Mutations in a nanobody modelled against an acyl carrier protein

The starting design was a 121-residue nanobody (VHH) that met its target, an acyl carrier protein from the FCB group of bacteria, with all three CDR loops and part of its framework. All structures and changes in binding described here came from computation, not measurement.

Target sequence: MTEPSQDRVRTGIRDAFRRIAPEVDLESIDPSANLREEADLDSVDALNLIVLLDENLGVEIPESDYDQITTLADMRRYLTARIPGG

Starting design: EVQLVESGGGLVQPGGSLRLSCAASGRTFDIYGMGWFRQAPGKGRELVASIRLSDDSTYYPDSVEGRFTISRDNAKRMVYLQMNSLRAEDTAVYYCAALPKSSSLLSIDYWGQGTQVTVSS

The two are predicted to dock like this:
């Protein structure tokens, strides 16, 4: 995959977190750890994040896929594979 | 089990207002948040308001910010969506959803049947 797609995904995730949990420093999060635990997200935060990712990147995440985005690394992989134009 | 019933939809002119209600019943002690979603014809379901029940914090996407207000009455087990300055693009079926205290990233198991809002001159 191209470098620009990875940059768009990282920016889209950062912008989403800036809106729902601005105190979270994504650069300090272990990419392989459980994202909800690391960022201290509740179920409302998680819902808002999913919607913001769709808004920011154009990637609809169906409920059946939620177990594929439980870490930051998985989320980046999932979104990069599905971002429009890539 | 949680049951959700929406009401208050209808036909309204542009610039008008509607107040939607969502009555929650059943085993509501596991509900951590509530949300209003809408689905326009041929489009996906999108969030228009959410509220965290522990502290009443709210979230709105840019498309409705400043026009829609989510609120609740815990004693009556009610959640409301006040929609002001309505536009044609707000036409959709509106759904109430309950957000459980799930350990997964997201699981929305409880949806209402929907109430139609039509904004037309």
């Amino acid at each position: 995959m191209t470098e620009p797609s990875q940059d768009r995904v990282r920016t889209g995730i950062r912008d989403a977190f800036r809106r729902i949990a601005p105190e979270v420093d994504l650069e300090s999060i272990d990419p392989s750890a459980n994202l909800r635990e690391e960022a201290d997200l509740d179920s409302v935060d998680a819902l808002n994040l999913i919607v913001l990712l769709d808004e920011n990147l154009g990637v609809e995440i169906p409920e059946s896929d939620y177990d594929q985005i439980t870490t930051l690394a998985d989320m980046r992989r999932y979104l990069t594979a599905r971002i429009p134009g890539g | 089990e949680v049951q959700l019933v929406e009401s208050g939809g209808g036909l309204v002119q542009p610039g008008g207002s509607l107040r939607l209600s969502c009555a929650a019943s059943g085993r509501t002690f596991d509900i951590y948040g509530m949300g209003w979603f809408r689905q326009a014809p041929g489009k996906g379901r999108e969030l228009v308001a959410s509220i965290r029940l522990s502290d009443d914090s709210t979230y709105y996407p840019d498309s409705v910010e400043g026009r829609f207000t989510i609120s609740r009455d815990n004693a009556k087990r009610m959640v409301y969506l006040q929609m002001n300055s309505l536009r044609a693009e707000d036409t959709a079926v509106y759904y109430c959803a309950a957000l459980p205290k799930s350990s997964s990233l997201l699981s929305i198991d409880y949806w209402g049947q929907g109430t139609q809002v039509t904004v037309s001159s």

Residues are numbered sequentially along each chain, not by an antibody convention. The binder sat mainly on the target helix beginning at Ser43, where its Phe37, Leu47, Leu99 and Ile108 gathered around target Leu47. In CDR2, Arg52 formed salt bridges with target Asp42 and Asp45, while Ser50 and Tyr59 hydrogen-bonded to target Asn48 and Arg19, respectively. In CDR3, Leu105 rested on target Ala46, and Leu106 on target Ile50 and Tyr66. Each step mutated the working design, meaning the best obtained up to that point.

1. The binder bearing Ser50Pro + Ser107Trp was predicted to stick to the target far better than the starting design. In CDR3, Ser107 had made no stable contact, whereas tryptophan lay against target Arg36, Ala46, Leu47, Ile50, Tyr66 and Ile69. In CDR2, proline traded the hydrogen bond to target Asn48 for packing against target Leu47. The pose shifted, and binder Leu105 and Leu106 left target Ala46 and Tyr66. Covering a largely hydrophobic patch with an indole ring plausibly helped, although the two contributions were not separated. This variant became the working design.

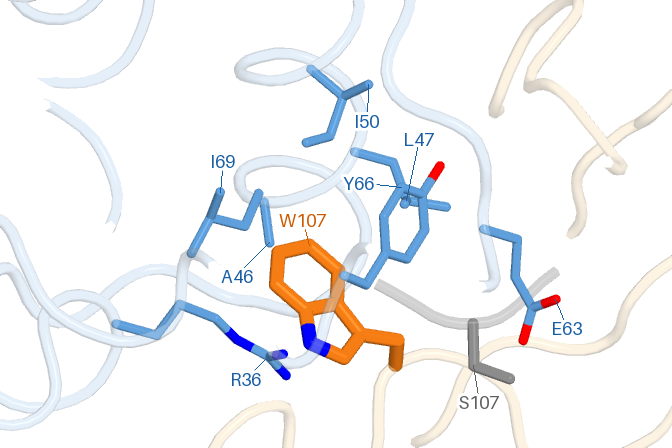
Ser107Trp near target Arg36, Ala46, Leu47, Ile50, Tyr66 and Ile69, with the old side chain gray, the new one orange and target residues blue. Only one of the repeated predictions is pictured each time, with dashes for its possible hydrogen bonds; the description keeps to bonds found in a majority of the models.

2. If Arg52Tyr were made, binding would probably be severely compromised. Tyrosine still touched target Val44 and hydrogen-bonded to Asp42 and Asp45, but both salt bridges disappeared, as did the hydrogen bond from binder Tyr32 to target Asp42. A neutral donor was apparently a poor substitute for a positive charge beside two carboxylates. Arg52 was retained.

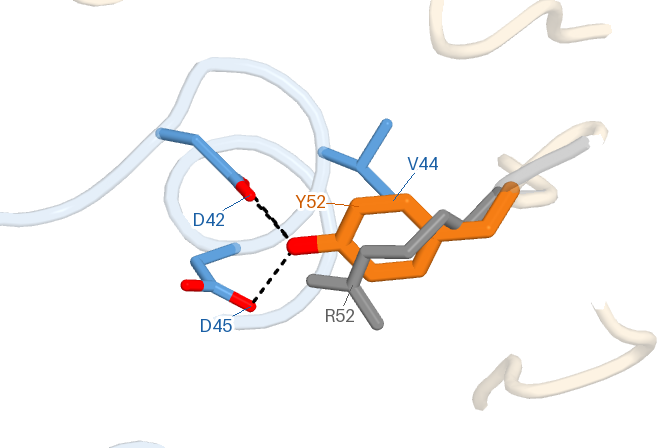
Arg52Tyr with target Asp42, Val44 and Asp45.

3. With Ser103Trp + Trp107Glu, binding was expected to decrease relative to the working design. Position 103 in CDR3, previously at the edge of contact, now lay against target Leu35, Arg36, Leu41, Asp42 and Ala46. Glu107 formed a salt bridge with target Arg36 but gave up the hydrophobic patch. The new contacts seemingly could not replace those of Trp107, and neither mutation was kept.

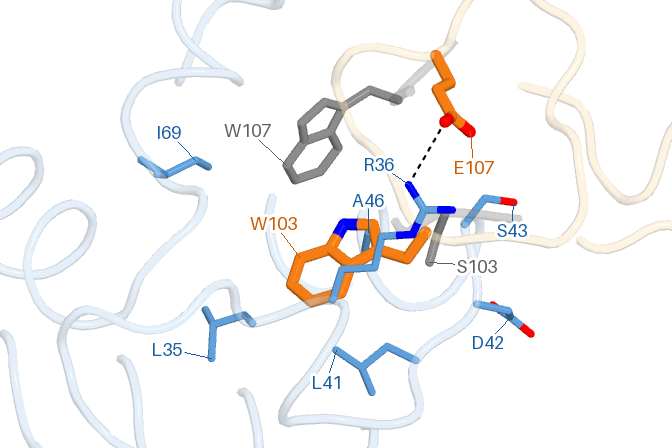
Ser103Trp + Trp107Glu with target Leu35, Arg36, Leu41, Asp42, Ala46 and Ile69.

4. With Pro50His, the modelled association deteriorated sharply. Proline had nestled against target Leu47, but the variant could not be placed reliably on the target, so its contacts were unknown. A bulkier, polar ring may have fitted poorly so close to the helix. Pro50 stayed.

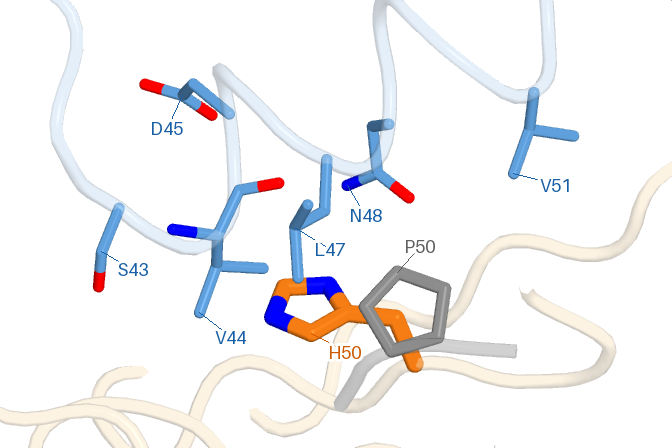
Pro50His, with the variant laid onto the earlier design's pose, near target Val44, Leu47 and Asn48.

5. Introducing Pro50Ser + Leu99Val greatly lowered the predicted affinity. Serine recovered its hydrogen bond to target Asn48 but left Leu47. In CDR3, Leu99 had spanned target Val44 and Leu47, whereas the shorter valine reached only Ser43. Binder Phe37 also parted from target Glu63 and Tyr66. Weaker nonpolar packing on the helix was a likely cause, though either mutation could have been responsible. Both were discarded.

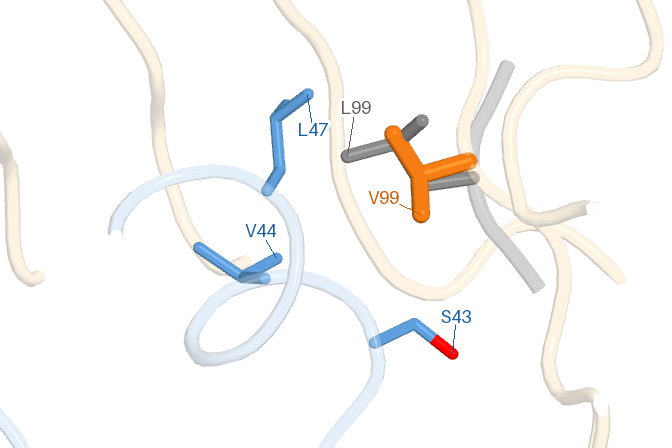
Leu99Val with target Ser43, Val44 and Leu47.

6. The binder bearing Tyr59Leu + Leu99Phe was predicted to bind about as well as the working design. Leu59 kept tyrosine's packing on target Asn48, Val51 and Leu52, but not its contact with Arg19 or the backbone hydrogen bond to Asn48. Phe99 held target Leu47 and released Val44. Both side chains remained hydrophobic, which may explain the tolerance. The working design was unchanged.

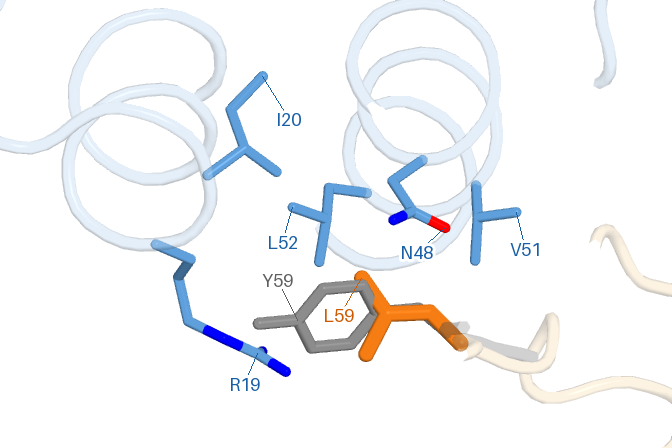
Tyr59Leu with target Arg19, Asn48, Val51 and Leu52.

7. Were Gly33Phe + Ser57Gly made, binding would probably be badly impaired. Gly33 in CDR1 had only grazed target Val44, and Ser57 in CDR2 had only grazed target Asn48. No dependable binding arrangement emerged for the variant. The phenyl ring may have lacked room, or the new glycine may have loosened CDR2, but no contacts were available to decide. The pair was dropped.

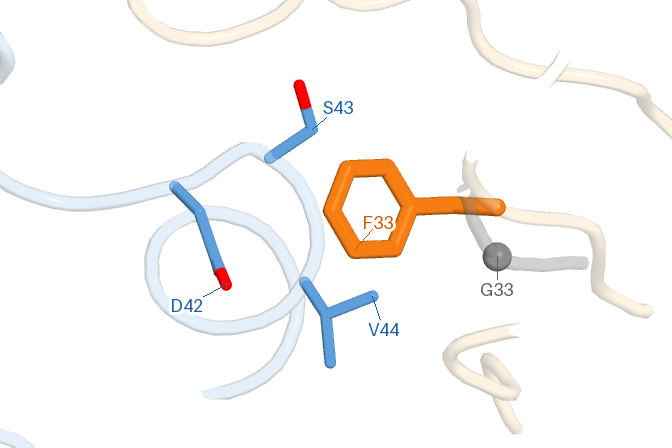
Gly33Phe with target Asp42, Ser43 and Val44.

8. For Tyr59Asn + Leu106Ile, binding was expected to stay roughly level with the working design. Asn59 retained only the contact with target Val51, and Ile106 in CDR3 preserved the backbone hydrogen bond to target Arg36. Tyrosine's wider contacts therefore appeared dispensable. Neither mutation was adopted.

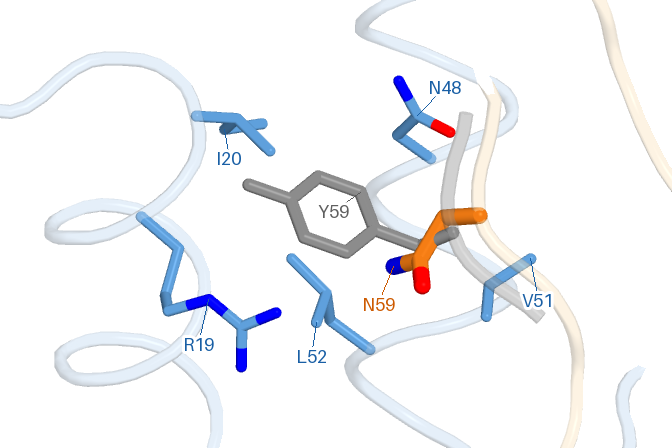
Tyr59Asn with target Arg19, Asn48, Val51 and Leu52.

9. With Leu99Arg + Ser104Trp, the computed association worsened markedly. Arg99 hydrogen-bonded to the backbone of target Ser43 and still touched Leu47, but no longer Val44. Trp104 in CDR3, like the serine before it, hardly reached the target. Binder Phe37 and Pro100 also lost packing on the helix. Placing a charge among nonpolar groups may have been costly, although its effect was not isolated. The variant was set aside.

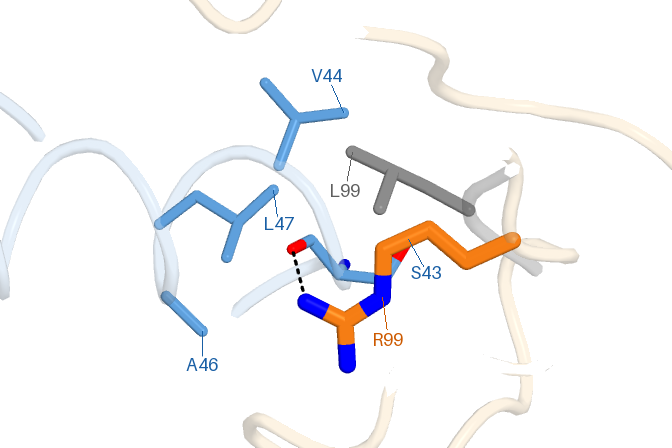
Leu99Arg with target Ser43, Val44, Ala46 and Leu47.

10. Introducing Tyr59Met + Leu106Asp raised the predicted affinity. Methionine lay along target Asn48, Val51 and Leu52, without tyrosine's Arg19 contact or backbone hydrogen bond. Asp106 kept the backbone hydrogen bond to target Arg36, while binder Trp107 stopped touching that residue. The contacts did not explain the gain. A flexible methionine or a negative charge near Arg36 might have helped, but no salt bridge was seen. Both mutations entered the working design.

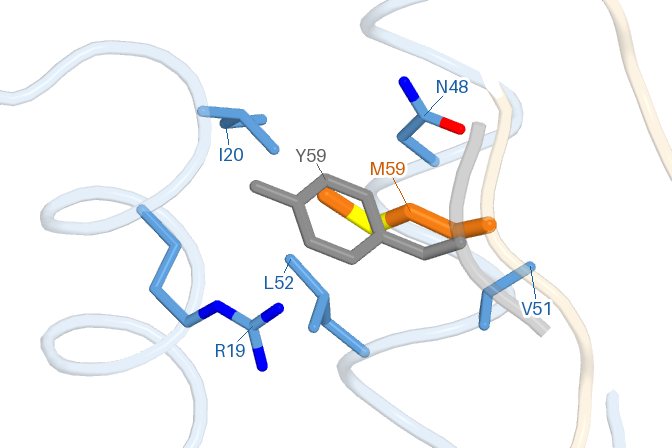
Tyr59Met with target Arg19, Asn48, Val51 and Leu52.

11. The binder bearing Leu99Val + Ser104Asp was predicted to hold the target less well than the working design. Valine again exchanged target Val44 and Leu47 for Ser43, and binder Phe37 lost target Leu47. Asp104 lacked the backbone hydrogen bond that Ser104 had by then formed with target Arg36. Together with step 5, this suggested that valine was too short, though it was never tested alone. Neither mutation was kept.

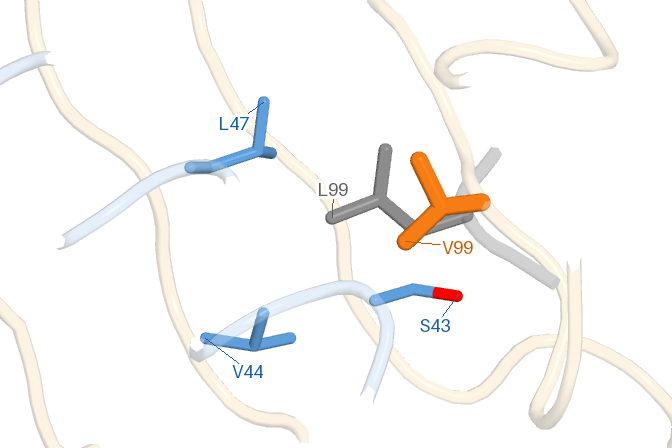
Leu99Val beside target Ser43, Val44 and Leu47.

12. If Trp107His + Ile108Leu were made, binding would probably be compromised. Histidine made no lasting contact where tryptophan had covered target Ala46, Leu47, Ile50, Tyr66 and Ile69. Next to it in CDR3, Leu108 only brushed the target Tyr66 that isoleucine had rested on. Binder Leu105 gained contact with target Ala46 and Leu47, apparently without compensating. As in step 3, the patch seemed to need a large hydrophobic ring. The working design stood.

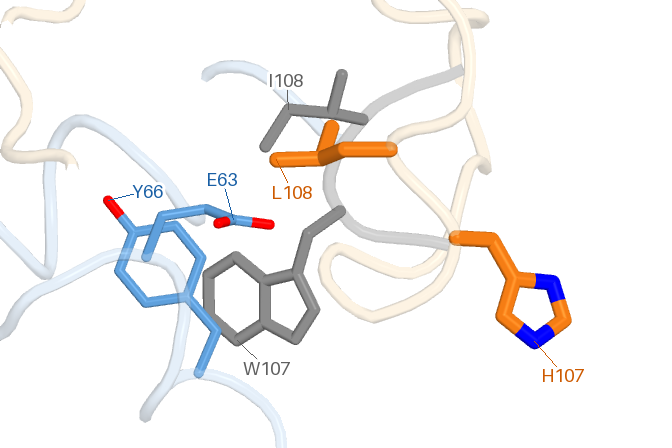
Trp107His + Ile108Leu, with the old binder laid onto the new pose, near target Glu63 and Tyr66.

13. With Pro50Met + Arg52His, binding was expected to fall far below that of the working design. Methionine extended beyond target Leu47 to Val44 and Asn48, but histidine kept only Val44 and lost the salt bridges to Asp42 and Asp45. Their loss was a plausible cause, given step 2, although methionine may also have contributed. Both mutations were rejected.

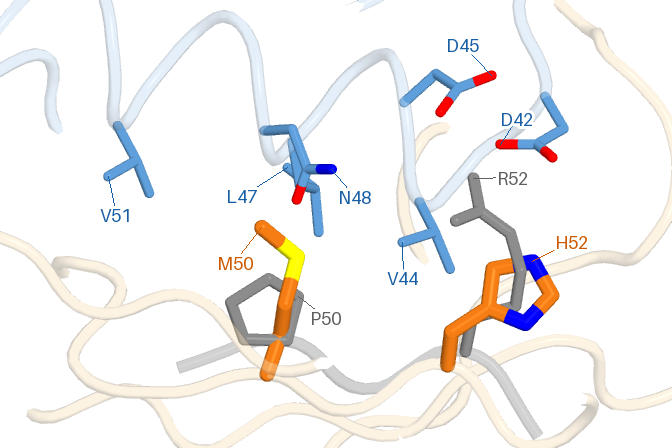
Pro50Met + Arg52His with target Asp42, Val44, Asp45, Leu47 and Asn48.

14. With Ser103Asp, the modelled association seemed to hold. Neither serine nor aspartate touched the target consistently, so the added charge presumably had little to act on. Ser103 was retained.

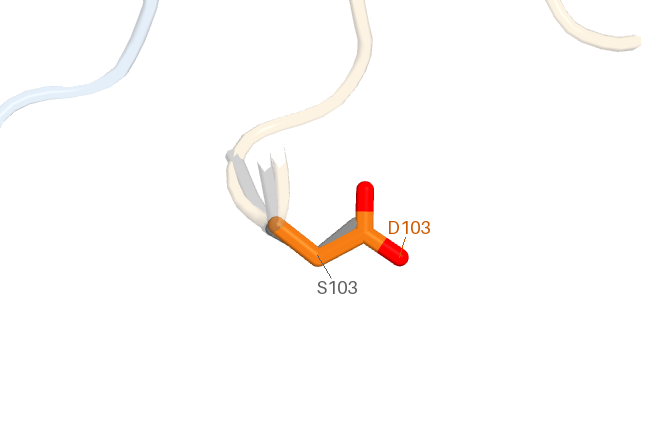
Ser103Asp, with no target residue close enough to be drawn.

15. Introducing Ser104Arg left the predicted affinity about the same. The backbone hydrogen bond to target Arg36 vanished and arginine found no regular partner, while binder Trp107 regained contact with Arg36. That bond thus appeared expendable, which pointed further toward valine as the cause in step 11. Ser104 stayed.

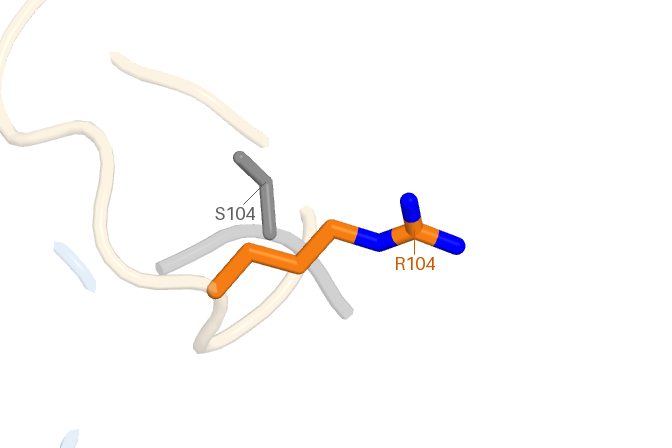
Ser104Arg, with no target residue near enough to be shown.

16. The binder bearing Tyr32Glu was predicted to stick to the target better than the working design. In CDR1, glutamate preserved tyrosine's packing on target Asp42 and Val44, but lost the hydrogen bond to Asp42 and brought a like charge close to it. This would ordinarily be unfavorable, and the contacts did not account for the improvement. The mutation was kept.

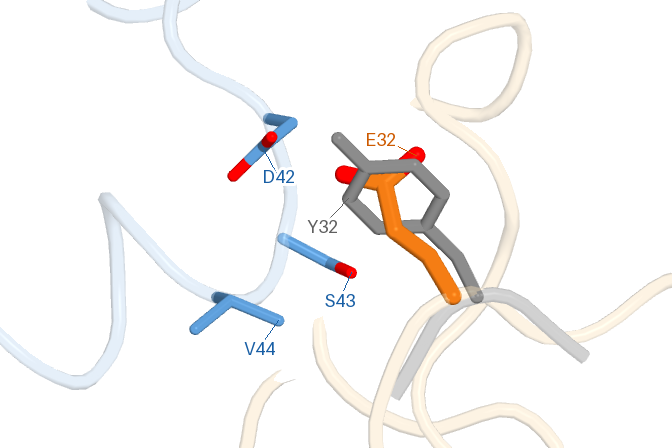
Tyr32Glu with target Asp42, Ser43 and Val44.

The best design overall carried Tyr32Glu + Ser50Pro + Tyr59Met + Leu106Asp + Ser107Trp. Its interface was modelled with confidence, and it was predicted to bind far better than the starting design.

Final design: EVQLVESGGGLVQPGGSLRLSCAASGRTFDIEGMGWFRQAPGKGRELVAPIRLSDDSTMYPDSVEGRFTISRDNAKRMVYLQMNSLRAEDTAVYYCAALPKSSSLDWIDYWGQGTQVTVSS

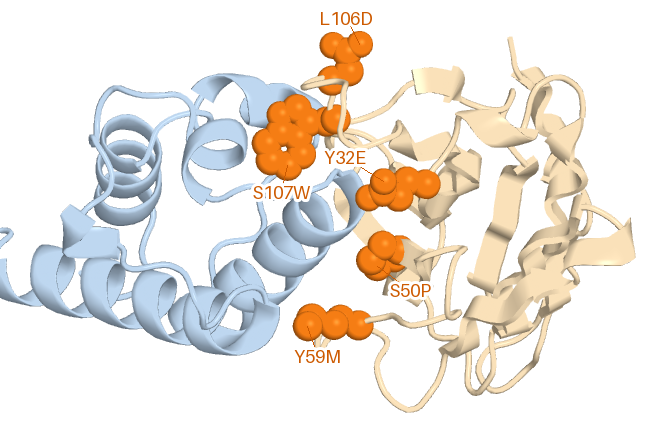
The final complex, with the target pale blue, the binder pale orange and side chains that differ from the start as orange spheres.

Overall, the predictions favored a binder that covered the nonpolar face of the Ser43 helix and met the adjoining aspartates with a positive charge. The preferred residues were tryptophan at binder position 107, over target Ala46, Leu47, Ile50, Tyr66 and Ile69, and arginine at 52, bridging target Asp42 and Asp45. Around target Leu47, the models favored a compact proline at 50 and a sizeable hydrophobic residue at 99, either leucine or possibly phenylalanine. Position 59 was permissive, with Met59 + Asp106 the best pairing tried, and positions 103 and 104 each tolerated a charge. Glutamate was preferred to tyrosine at 32 for unclear reasons.

The predictions argued against tyrosine at 52 and histidine at 50. On evidence from paired mutations only, they also disfavored histidine at 52, smaller polar residues at 107, valine or arginine at 99, and Gly33Phe + Ser57Gly. New polar contacts did not rescue variants that gave up the central hydrophobic packing or the two salt bridges.